# Side-chain recognition between a minibinder and a NIPSNAP family protein

The target was a NIPSNAP family protein from Ramlibacter henchirensis, possibly a single domain of it: MRARPRARVDWPSRRCRVRRLVVGMGTENKLGANGMIFELKRYVAHDGKAEALQQRFADKTIPVFRRVGIDLVQCWTAPAEPGVFYYLVRFPDEAASKQAWAAFAADPDWKAAKEASEKDGPLLASQSTVRLEPTSFSPQHHG

The starting binder had 63 residues: EPASDEEILRRILRRIEEARARGRASGSDVYDIVEEVLDDYPDALSEELQDRVFDIIAEFQEA

Folding the sequences together gives this model.
């Protein structure tokens, strides 16, 4: 039985090839801390690829997010923007975001999913990210 | 004597440009390049270098 891979990449420990026992657990439930940051992602699918993109996200991306500690808040399509897919992720801070995306990039299930889904060409035509921080009146703050 | 963060980063960026020329520059490709370069510098892992490398990976990463 294969144990779950470590939840994140940690290059400062490269001399010790221990693939973490880590501490990846620290990234799983960083909820409610002041200073939370968010990343709003906008993906534009290539023509004819929107369904494949959403299917990969549902079947492959979300499980990897969970493993590496990327907290998916919500995802959406936009009726006025066919082929566009939005999602919102959150992190306790910028360092956690950077580490989680590196762990995502390194994840072998993700690498296999990207290769399999893009054998007939890339799914994304473009992407953008907006870094967001809560306001004092954001509904999730209770104060 | 040890390689500087700037030297290591320049090698990474050069390898990324070479990969772009071949049509291979996803965030996962960048991660692999970083791993290969850092194998040559097992003791040169400052927090500052790690932070800059993570920025590059995140810039290229798709999900």
């Amino acid at each position: 039985m294969r144990a779950r891979p470590r939840a994140r990449v940690d290059w400062p420990s490269r001399r010790c090839r221990v693939r973490r026992l880590v501490v990846g657990m620290g990234t799983e439930n960083k909820l409610g801390a002041n200073g939370m940051i968010f990343e709003l992602k906008r993906y534009v699918a290539h023509d004819g690829k929107a369904e494949a993109l959403q299917q990969r996200f549902a079947d492959k991306t979300i499980p990897v997010f969970r493993r590496v500690g990327i907290d998916l808040v919500q995802c959406w399509t936009a009726p006025a923007e066919p082929g566009v897919f939005y999602y919102l992720v959150r992190f306790p801070d910028e360092a956690a975001s950077k580490q989680a995306w590196a762990a995502f990039a390194a994840d072998p299930d993700w690498k296999a999913a990207k290769e399999a889904s893009e054998k007939d060409g890339p799914l994304l035509a473009s992407q953008s990210t907006v870094r967001l921080e809560p306001t004092s009146f954001s509904p999730q703050h209770h104060g | 004597e040890p390689a500087s963060d700037e030297e290591i980063l320049r090698r990474i960026l050069r390898r990324i440009e070479e990969a772009r020329a071949r049509g291979r520059a996803s965030g996962s490709d960048v991660y692999d390049i970083v791993e290969e370069v850092l194998d040559d510098y097992p003791d040169a892992l400052s927090e500052e270098l790690q932070d800059r490398v993570f920025d590059i990976i995140a810039e290229f990463q798709e999900a």

The site centred on a target helix bearing Lys98, Trp101, Ala102 and Phe104. The binder's third helix lay against it, and its second and third helices both met target Trp11. The binder's tail passed target Lys114 and Gln127, placing the terminal Ala63 among target Tyr43, Phe65 and Phe104.

All structures and binding effects here are predictions, not measurements, and may be mistaken.

## Trial 1. Positions 50, 54 and 63

With Gln50Trp, Phe54His and Ala63Arg, the binder ranked far lower than the starting design, which was retained. The variant could not be placed reliably on the target. Arginine may have been too long and polar for the aromatic pocket around binder Ala63, but no replacement was tested separately.

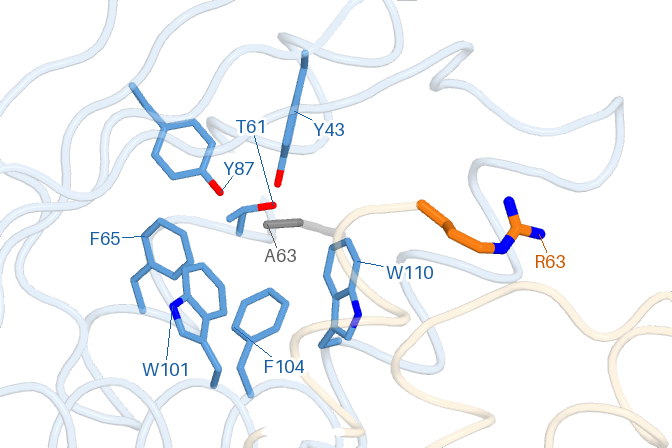
Ala63Arg, overlaid on the earlier pose, with the old side chain gray, the new one orange and target residues including Tyr43, Phe65 and Phe104 blue. Only one of the repeated predictions is pictured each time, with dashes for its possible hydrogen bonds; only those that persist from model to model count as bonds in the text.

## Trial 2. Position 58

Ala58Tyr greatly improved predicted binding and was carried forward. Alanine had touched only target Trp101. In a shifted pose, tyrosine kept that contact, lay against target Lys98 and Glu39, and hydrogen-bonded to target Glu39 and Arg131. Its ring probably filled space beside the target helix while delivering a hydroxyl to polar partners beyond alanine's reach.

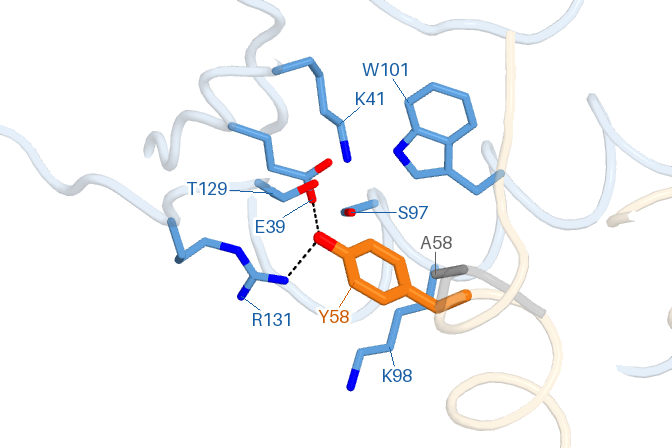
Ala58Tyr with target Glu39, Lys98, Trp101 and Arg131.

## Trial 3. Positions 45, 54 and 62

Leu45Asn, Phe54Leu and Glu62Asp together ranked higher, giving a new best design so far. Binder positions 45 and 54 both let go of target Trp11, while binder Glu35 gained a hydrogen bond to the backbone of target Val18 and binder Gln50 met target Leu21. The shorter Asp62 left target Leu124 but preserved the salt bridge to target Lys114. No single replacement could be credited.

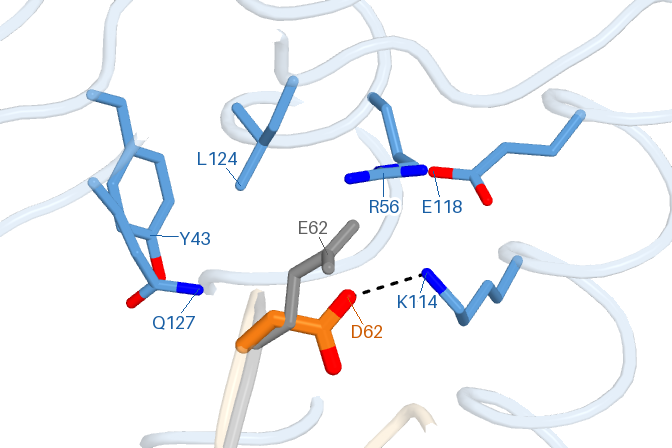
Glu62Asp with target Lys114, Glu118 and Leu124.

## Trial 4. Position 62

Asp62Leu sent computed binding sharply down and was discarded. Leucine rested against target Leu124 and Gln127 but could not pair with target Lys114. The salt bridge appeared to be worth more than the added packing, even though the acid had sat near the like-charged target Glu118.

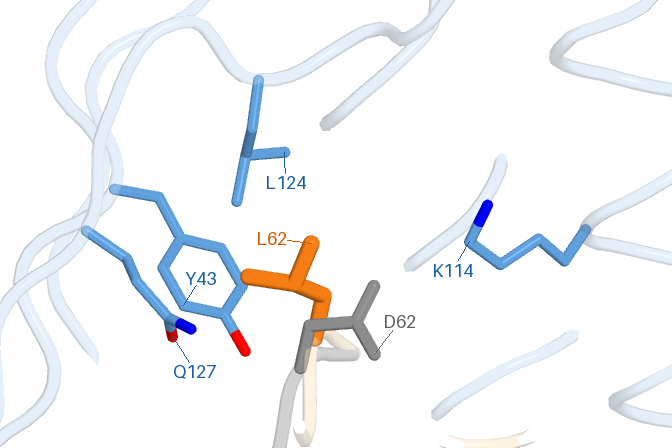
Asp62Leu with target Lys114, Leu124 and Gln127.

## Trial 5. Positions 38, 61 and 63

Leu38Gly, Gln61Tyr and Ala63His produced a variant predicted to bind far worse, and were dropped. No dependable model of the complex emerged. Larger rings may have crowded the tail's site around target Trp101 and Tyr43, and glycine may have destabilized the binder's second helix.

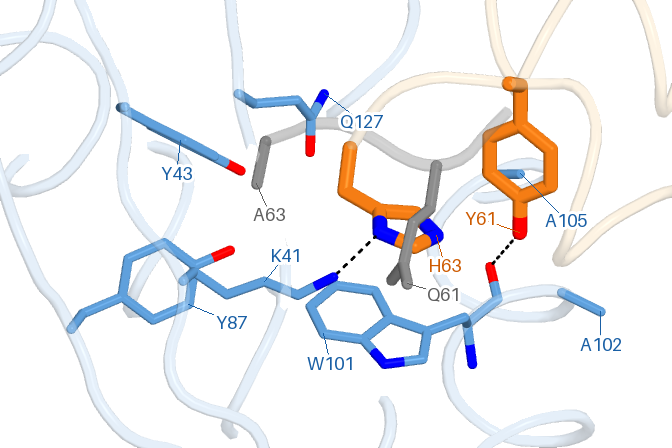
Ala63His and Gln61Tyr with target Tyr43, Trp101 and Gln127.

## Trial 6. Positions 56, 58 and 62

Ile56Leu, Tyr58Ala and Asp62Ser reduced predicted binding and were not kept. Binder position 56 had no lasting contact with either side chain. Ala58 lost the hydrogen bond to target Glu39 and only grazed target Trp101, while Ser62 gave up the salt bridge to target Lys114. Both losses agreed with the earlier single replacements.

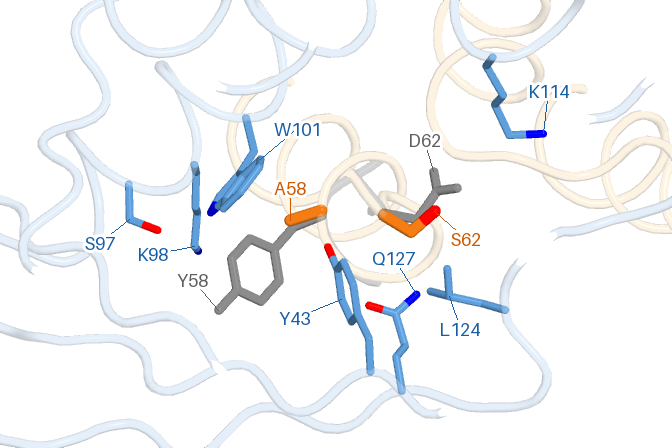
Asp62Ser and Tyr58Ala with target Lys98, Trp101 and Lys114.

## Trial 7. Positions 54, 57 and 62

The combination of Leu54Tyr, Ile57Val and Asp62Trp ranked far lower and was set aside. The binder moved away from target Val18 and onto target Trp11, with Tyr54 hydrogen-bonding to the backbone of target Asp10. Trp62 touched target Gln127, but the charge pair with target Lys114 was gone, a likely contributor to the decline.

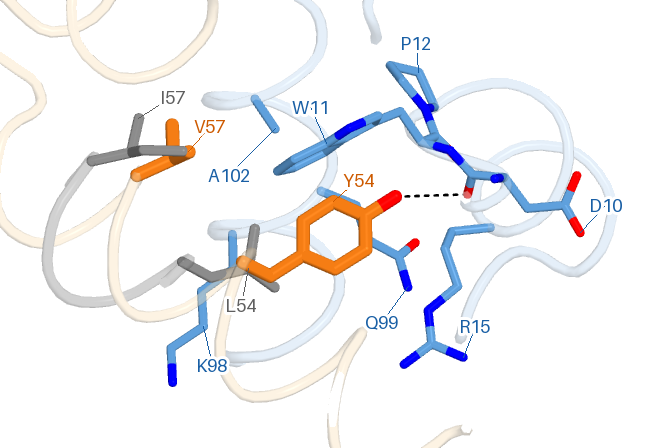
Leu54Tyr and Ile57Val with target Asp10, Trp11 and Ala102.

## Trial 8. Positions 31, 39 and 62

After Tyr31Ser, Asp39Tyr and Asp62Phe, the modelled interface deteriorated greatly, and none was retained. Serine lacked the reach of binder Tyr31, losing target Val18, Ala106 and the backbone of Arg19. Binder Tyr39 found target Pro5 and Arg6. Phe62, like leucine before it, traded the salt bridge for packing against target Leu124 and Gln127.

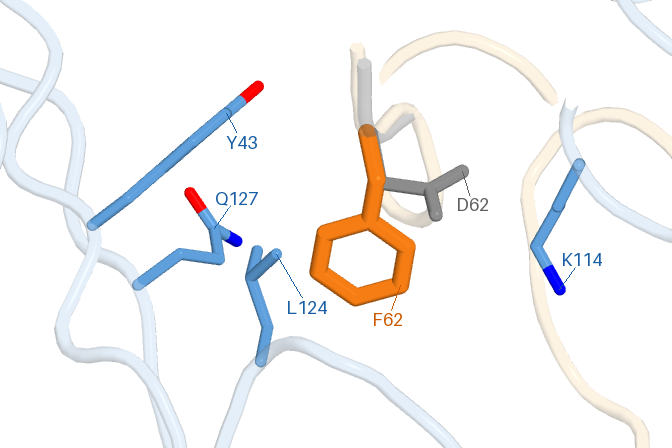
Asp62Phe with target Lys114, Leu124 and Gln127.

## Trial 9. Positions 31, 32 and 44

A variant carrying Tyr31Leu, Asp32Arg and Ala44Ile was predicted to bind worse and went no further. Reversing the charge at binder position 32 removed a salt bridge to target Lys111. Leu31 held target Ala105 and Ala106 but lost Val18 and Arg19, and Ile44 exchanged a backbone hydrogen bond to target Arg17 for contact with target Trp11. Any of these could have mattered.

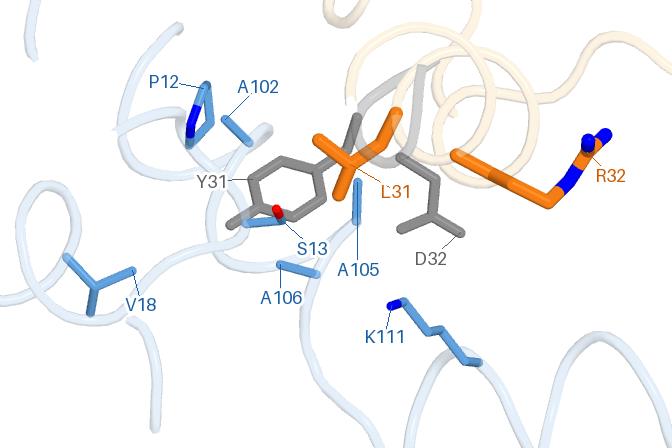
Tyr31Leu and Asp32Arg with target Val18, Ala105, Ala106 and Lys111.

## Trial 10. Positions 36, 57 and 58

With Glu36Arg, Ile57Thr and Tyr58His, computed binding went down, so the best design so far stood. Binder Arg36 found no regular partner, and Thr57 lost isoleucine's packing against target Ala102. His58 stayed against target Trp101 and hydrogen-bonded to target Lys41, but seemed too short to reproduce tyrosine's bond to target Glu39.

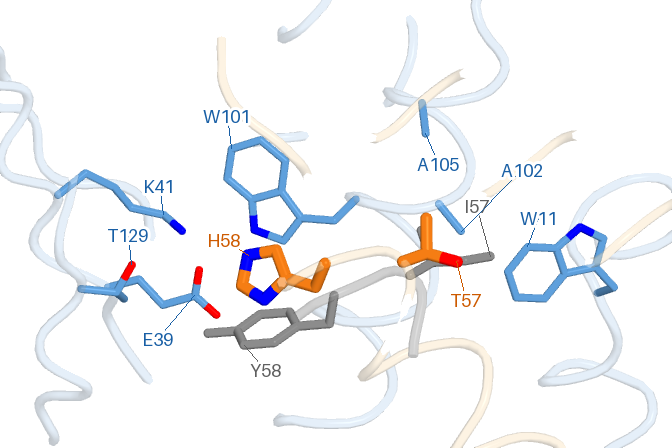
Tyr58His and Ile57Thr with target Glu39, Lys41, Trp101 and Ala102.

## Trial 11. Positions 44, 57 and 62

Ala44Val, Ile57Asp and Asp62Arg greatly reduced predicted binding and were discarded. In an altered pose, binder Arg62 lay near the like-charged target Arg131, with no bridge to target Lys114. Asp57 put a charge beside the nonpolar target Ala102, and Val44 lost the backbone bond to target Arg17. Poorly matched charges plausibly contributed.

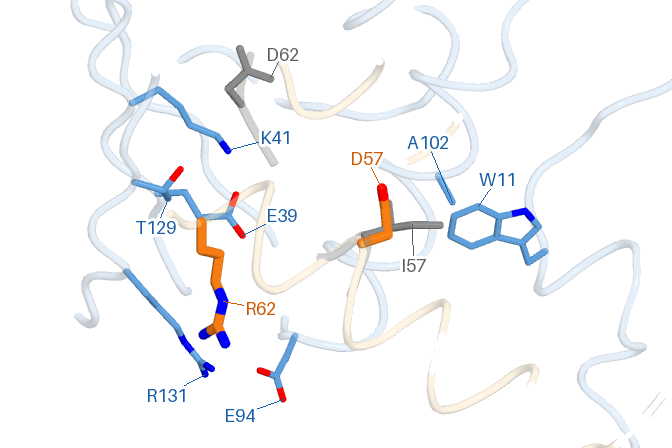
Asp62Arg and Ile57Asp, with the old binder overlaid on the new pose, beside target Ala102 and Arg131.

## Trial 12. Positions 41, 57 and 58

The set Tyr41Phe, Ile57Gln and Tyr58Arg ranked lower and was not adopted. Arg58 formed salt bridges with target Glu39 and Glu94 but also approached target Lys98 and Arg131, so repulsion may have offset attraction on this patch of mixed charge. Gln57 only brushed target Ala102 and Ala105, and Phe41 lost the backbone bond to target Arg17.

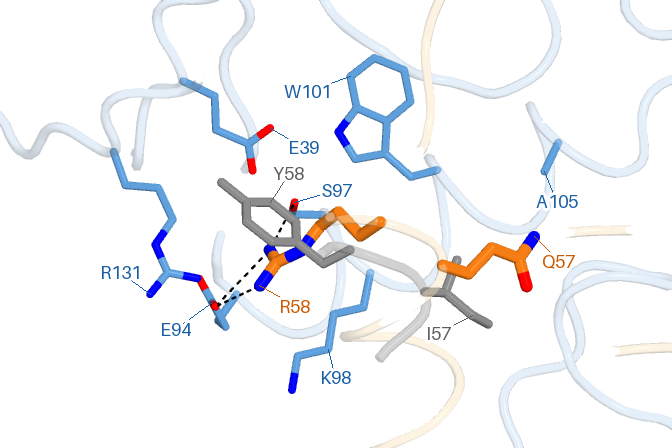
Tyr58Arg and Ile57Gln with target Glu39, Glu94, Lys98 and Arg131.

## Trial 13. Position 50

Gln50Leu left predicted binding essentially unchanged and was not taken up. Although leucine was a reasonable chemical match for target Leu21, it made only glancing contact where glutamine had packed. Hydrogen bonds to target Val18, Arg19 and Lys41 disappeared elsewhere at no evident cost, suggesting that they were dispensable.

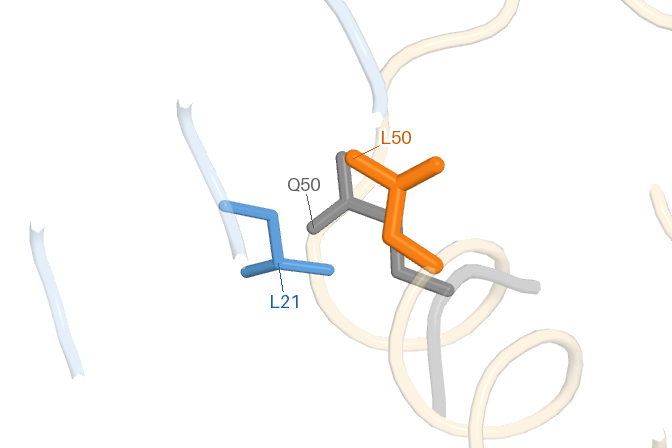
Gln50Leu with target Leu21.

## Trial 14. Position 36

Glu36Trp ranked about level with the best design so far, which stayed in place. Neither side chain engaged the target consistently from this spot on the binder's second helix, which probably explained the tolerance for such a change in size and charge.

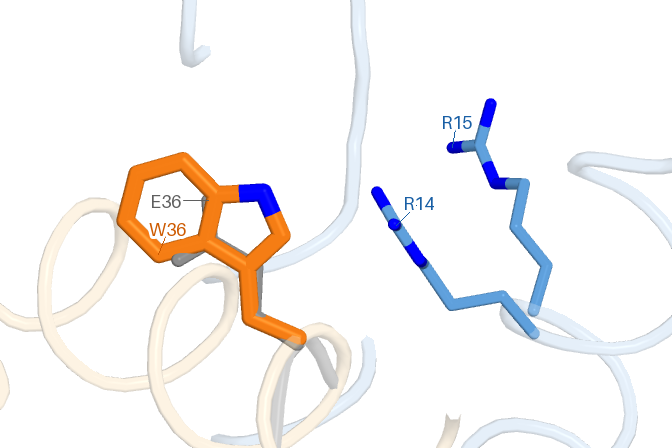
Glu36Trp with target Arg14 and Arg15.

## Trial 15. Positions 38, 42 and 54

Leu38Asp, Pro42Tyr and Leu54His brought computed binding down steeply and were dropped. Binder positions 38 and 42 lost touch with target Arg17. His54 packed against target Trp11, Lys98, Gln99 and Ala102, and binder Tyr31 moved from target Val18 to Trp11. Closer contact at position 54 was thus no guarantee of a higher rank.

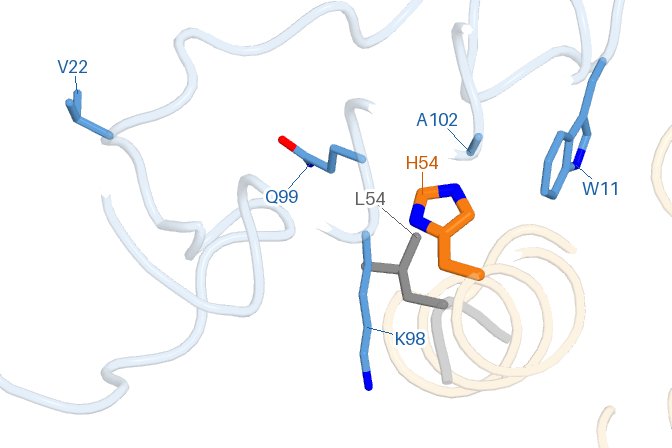
Leu54His with target Trp11, Lys98, Gln99 and Ala102.

## Trial 16. Position 63

Ala63Ser was predicted to bind worse, and alanine stayed. Serine added side-chain hydrogen bonds to target Tyr43 and Tyr87 and remained against target Phe65 and Phe104, but lost target Trp101. Stripping water from a hydroxyl to enter this aromatic pocket may have cost more than the new bonds returned.

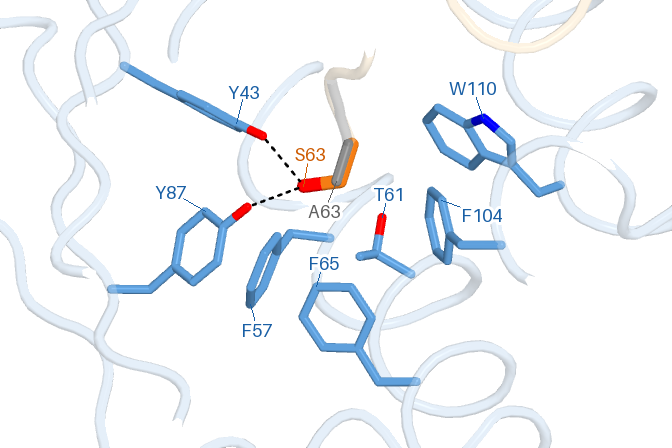
Ala63Ser with target Tyr43, Phe65, Tyr87 and Phe104.

## Trial 17. Positions 27, 39 and 50

With Gly27Ala, Asp39Glu and Gln50Leu, the modelled interface improved, and all were carried forward. The contacts offered little explanation. Ala27 skimmed target Ala105 as glycine had, binder Glu39 had no stable partner, and Leu50 took over the packing against target Leu21. Alanine and glutamate favor helices more than glycine and aspartate do, so they may have steadied the second helix; Gln50Leu alone had been neutral.

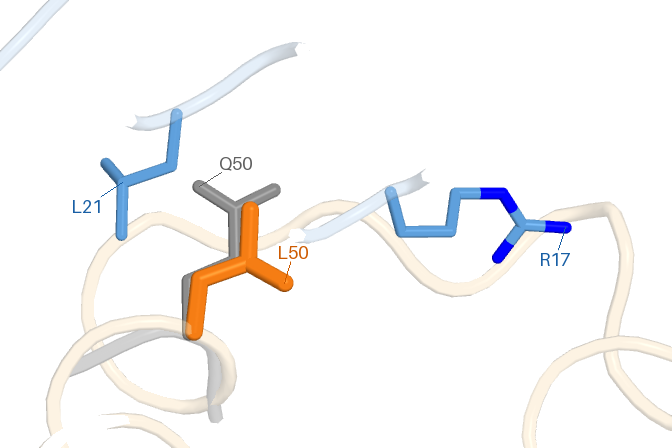
Gln50Leu with target Arg17 and Leu21.

## Trial 18. Position 61

Gln61Ala reduced predicted binding and was not kept. Alanine preserved both the contact with target Trp101 and the backbone hydrogen bond to target Gln127, leaving the cause uncertain. Binder Ala63 did lose its own contact with target Trp101, so the longer glutamine may have helped seat the tail.

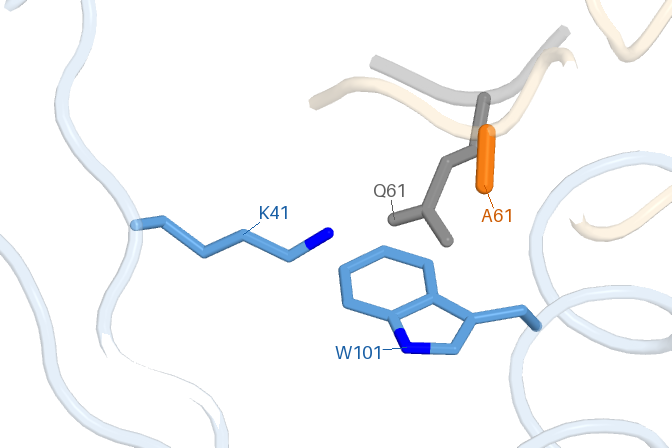
Gln61Ala with target Lys41 and Trp101.

## The resulting design

The best design overall came from trial 17 and ranked far higher than the start. It carried Gly27Ala, Asp39Glu, Leu45Asn, Gln50Leu, Phe54Leu, Ala58Tyr and Glu62Asp.

Its sequence was: EPASDEEILRRILRRIEEARARGRASASDVYDIVEEVLEDYPDANSEELLDRVLDIIYEFQDA

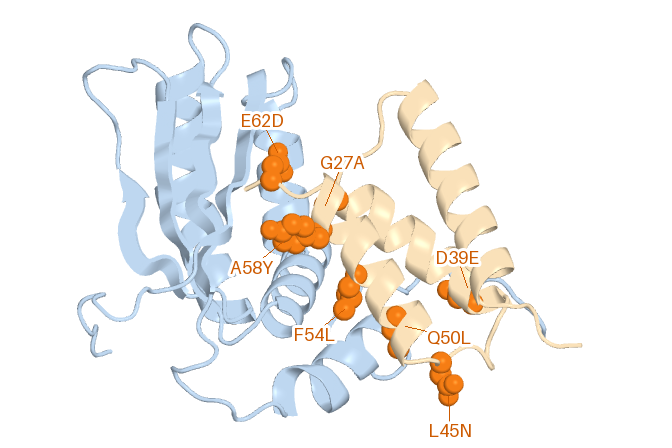
The whole final complex, with the target pale blue, the binder pale orange and side chains that differ from the start as orange spheres.

## What the target wants from a binder

The clearest predicted preferences lay in the binder's third helix and tail. Position 58 favored tyrosine, with its ring against target Trp101 and a hydrogen bond to target Glu39. Position 61 favored glutamine over alanine, position 62 an acid to pair with target Lys114, and position 63 a small, nonpolar alanine among target Tyr43, Phe65, Trp101 and Phe104.

Evidence elsewhere came from combined replacements and was less certain. The predictions favored keeping binder Tyr31 against target Val18 and Ala106, binder Asp32 opposite target Lys111, and the aliphatic binder Leu54 and Ile57 along the target helix. Binder Leu38, Tyr41 and Ala44 completed the interface around target Arg17.

The predictions argued against neutral or positive residues at position 62, larger or more polar ones at 63, and alanine, histidine or arginine at 58. Added packing against target Trp11 did not rescue variants that gave up a salt bridge to target Lys111 or Lys114, so the models favored preserving those charge pairs over enlarging the hydrophobic contact.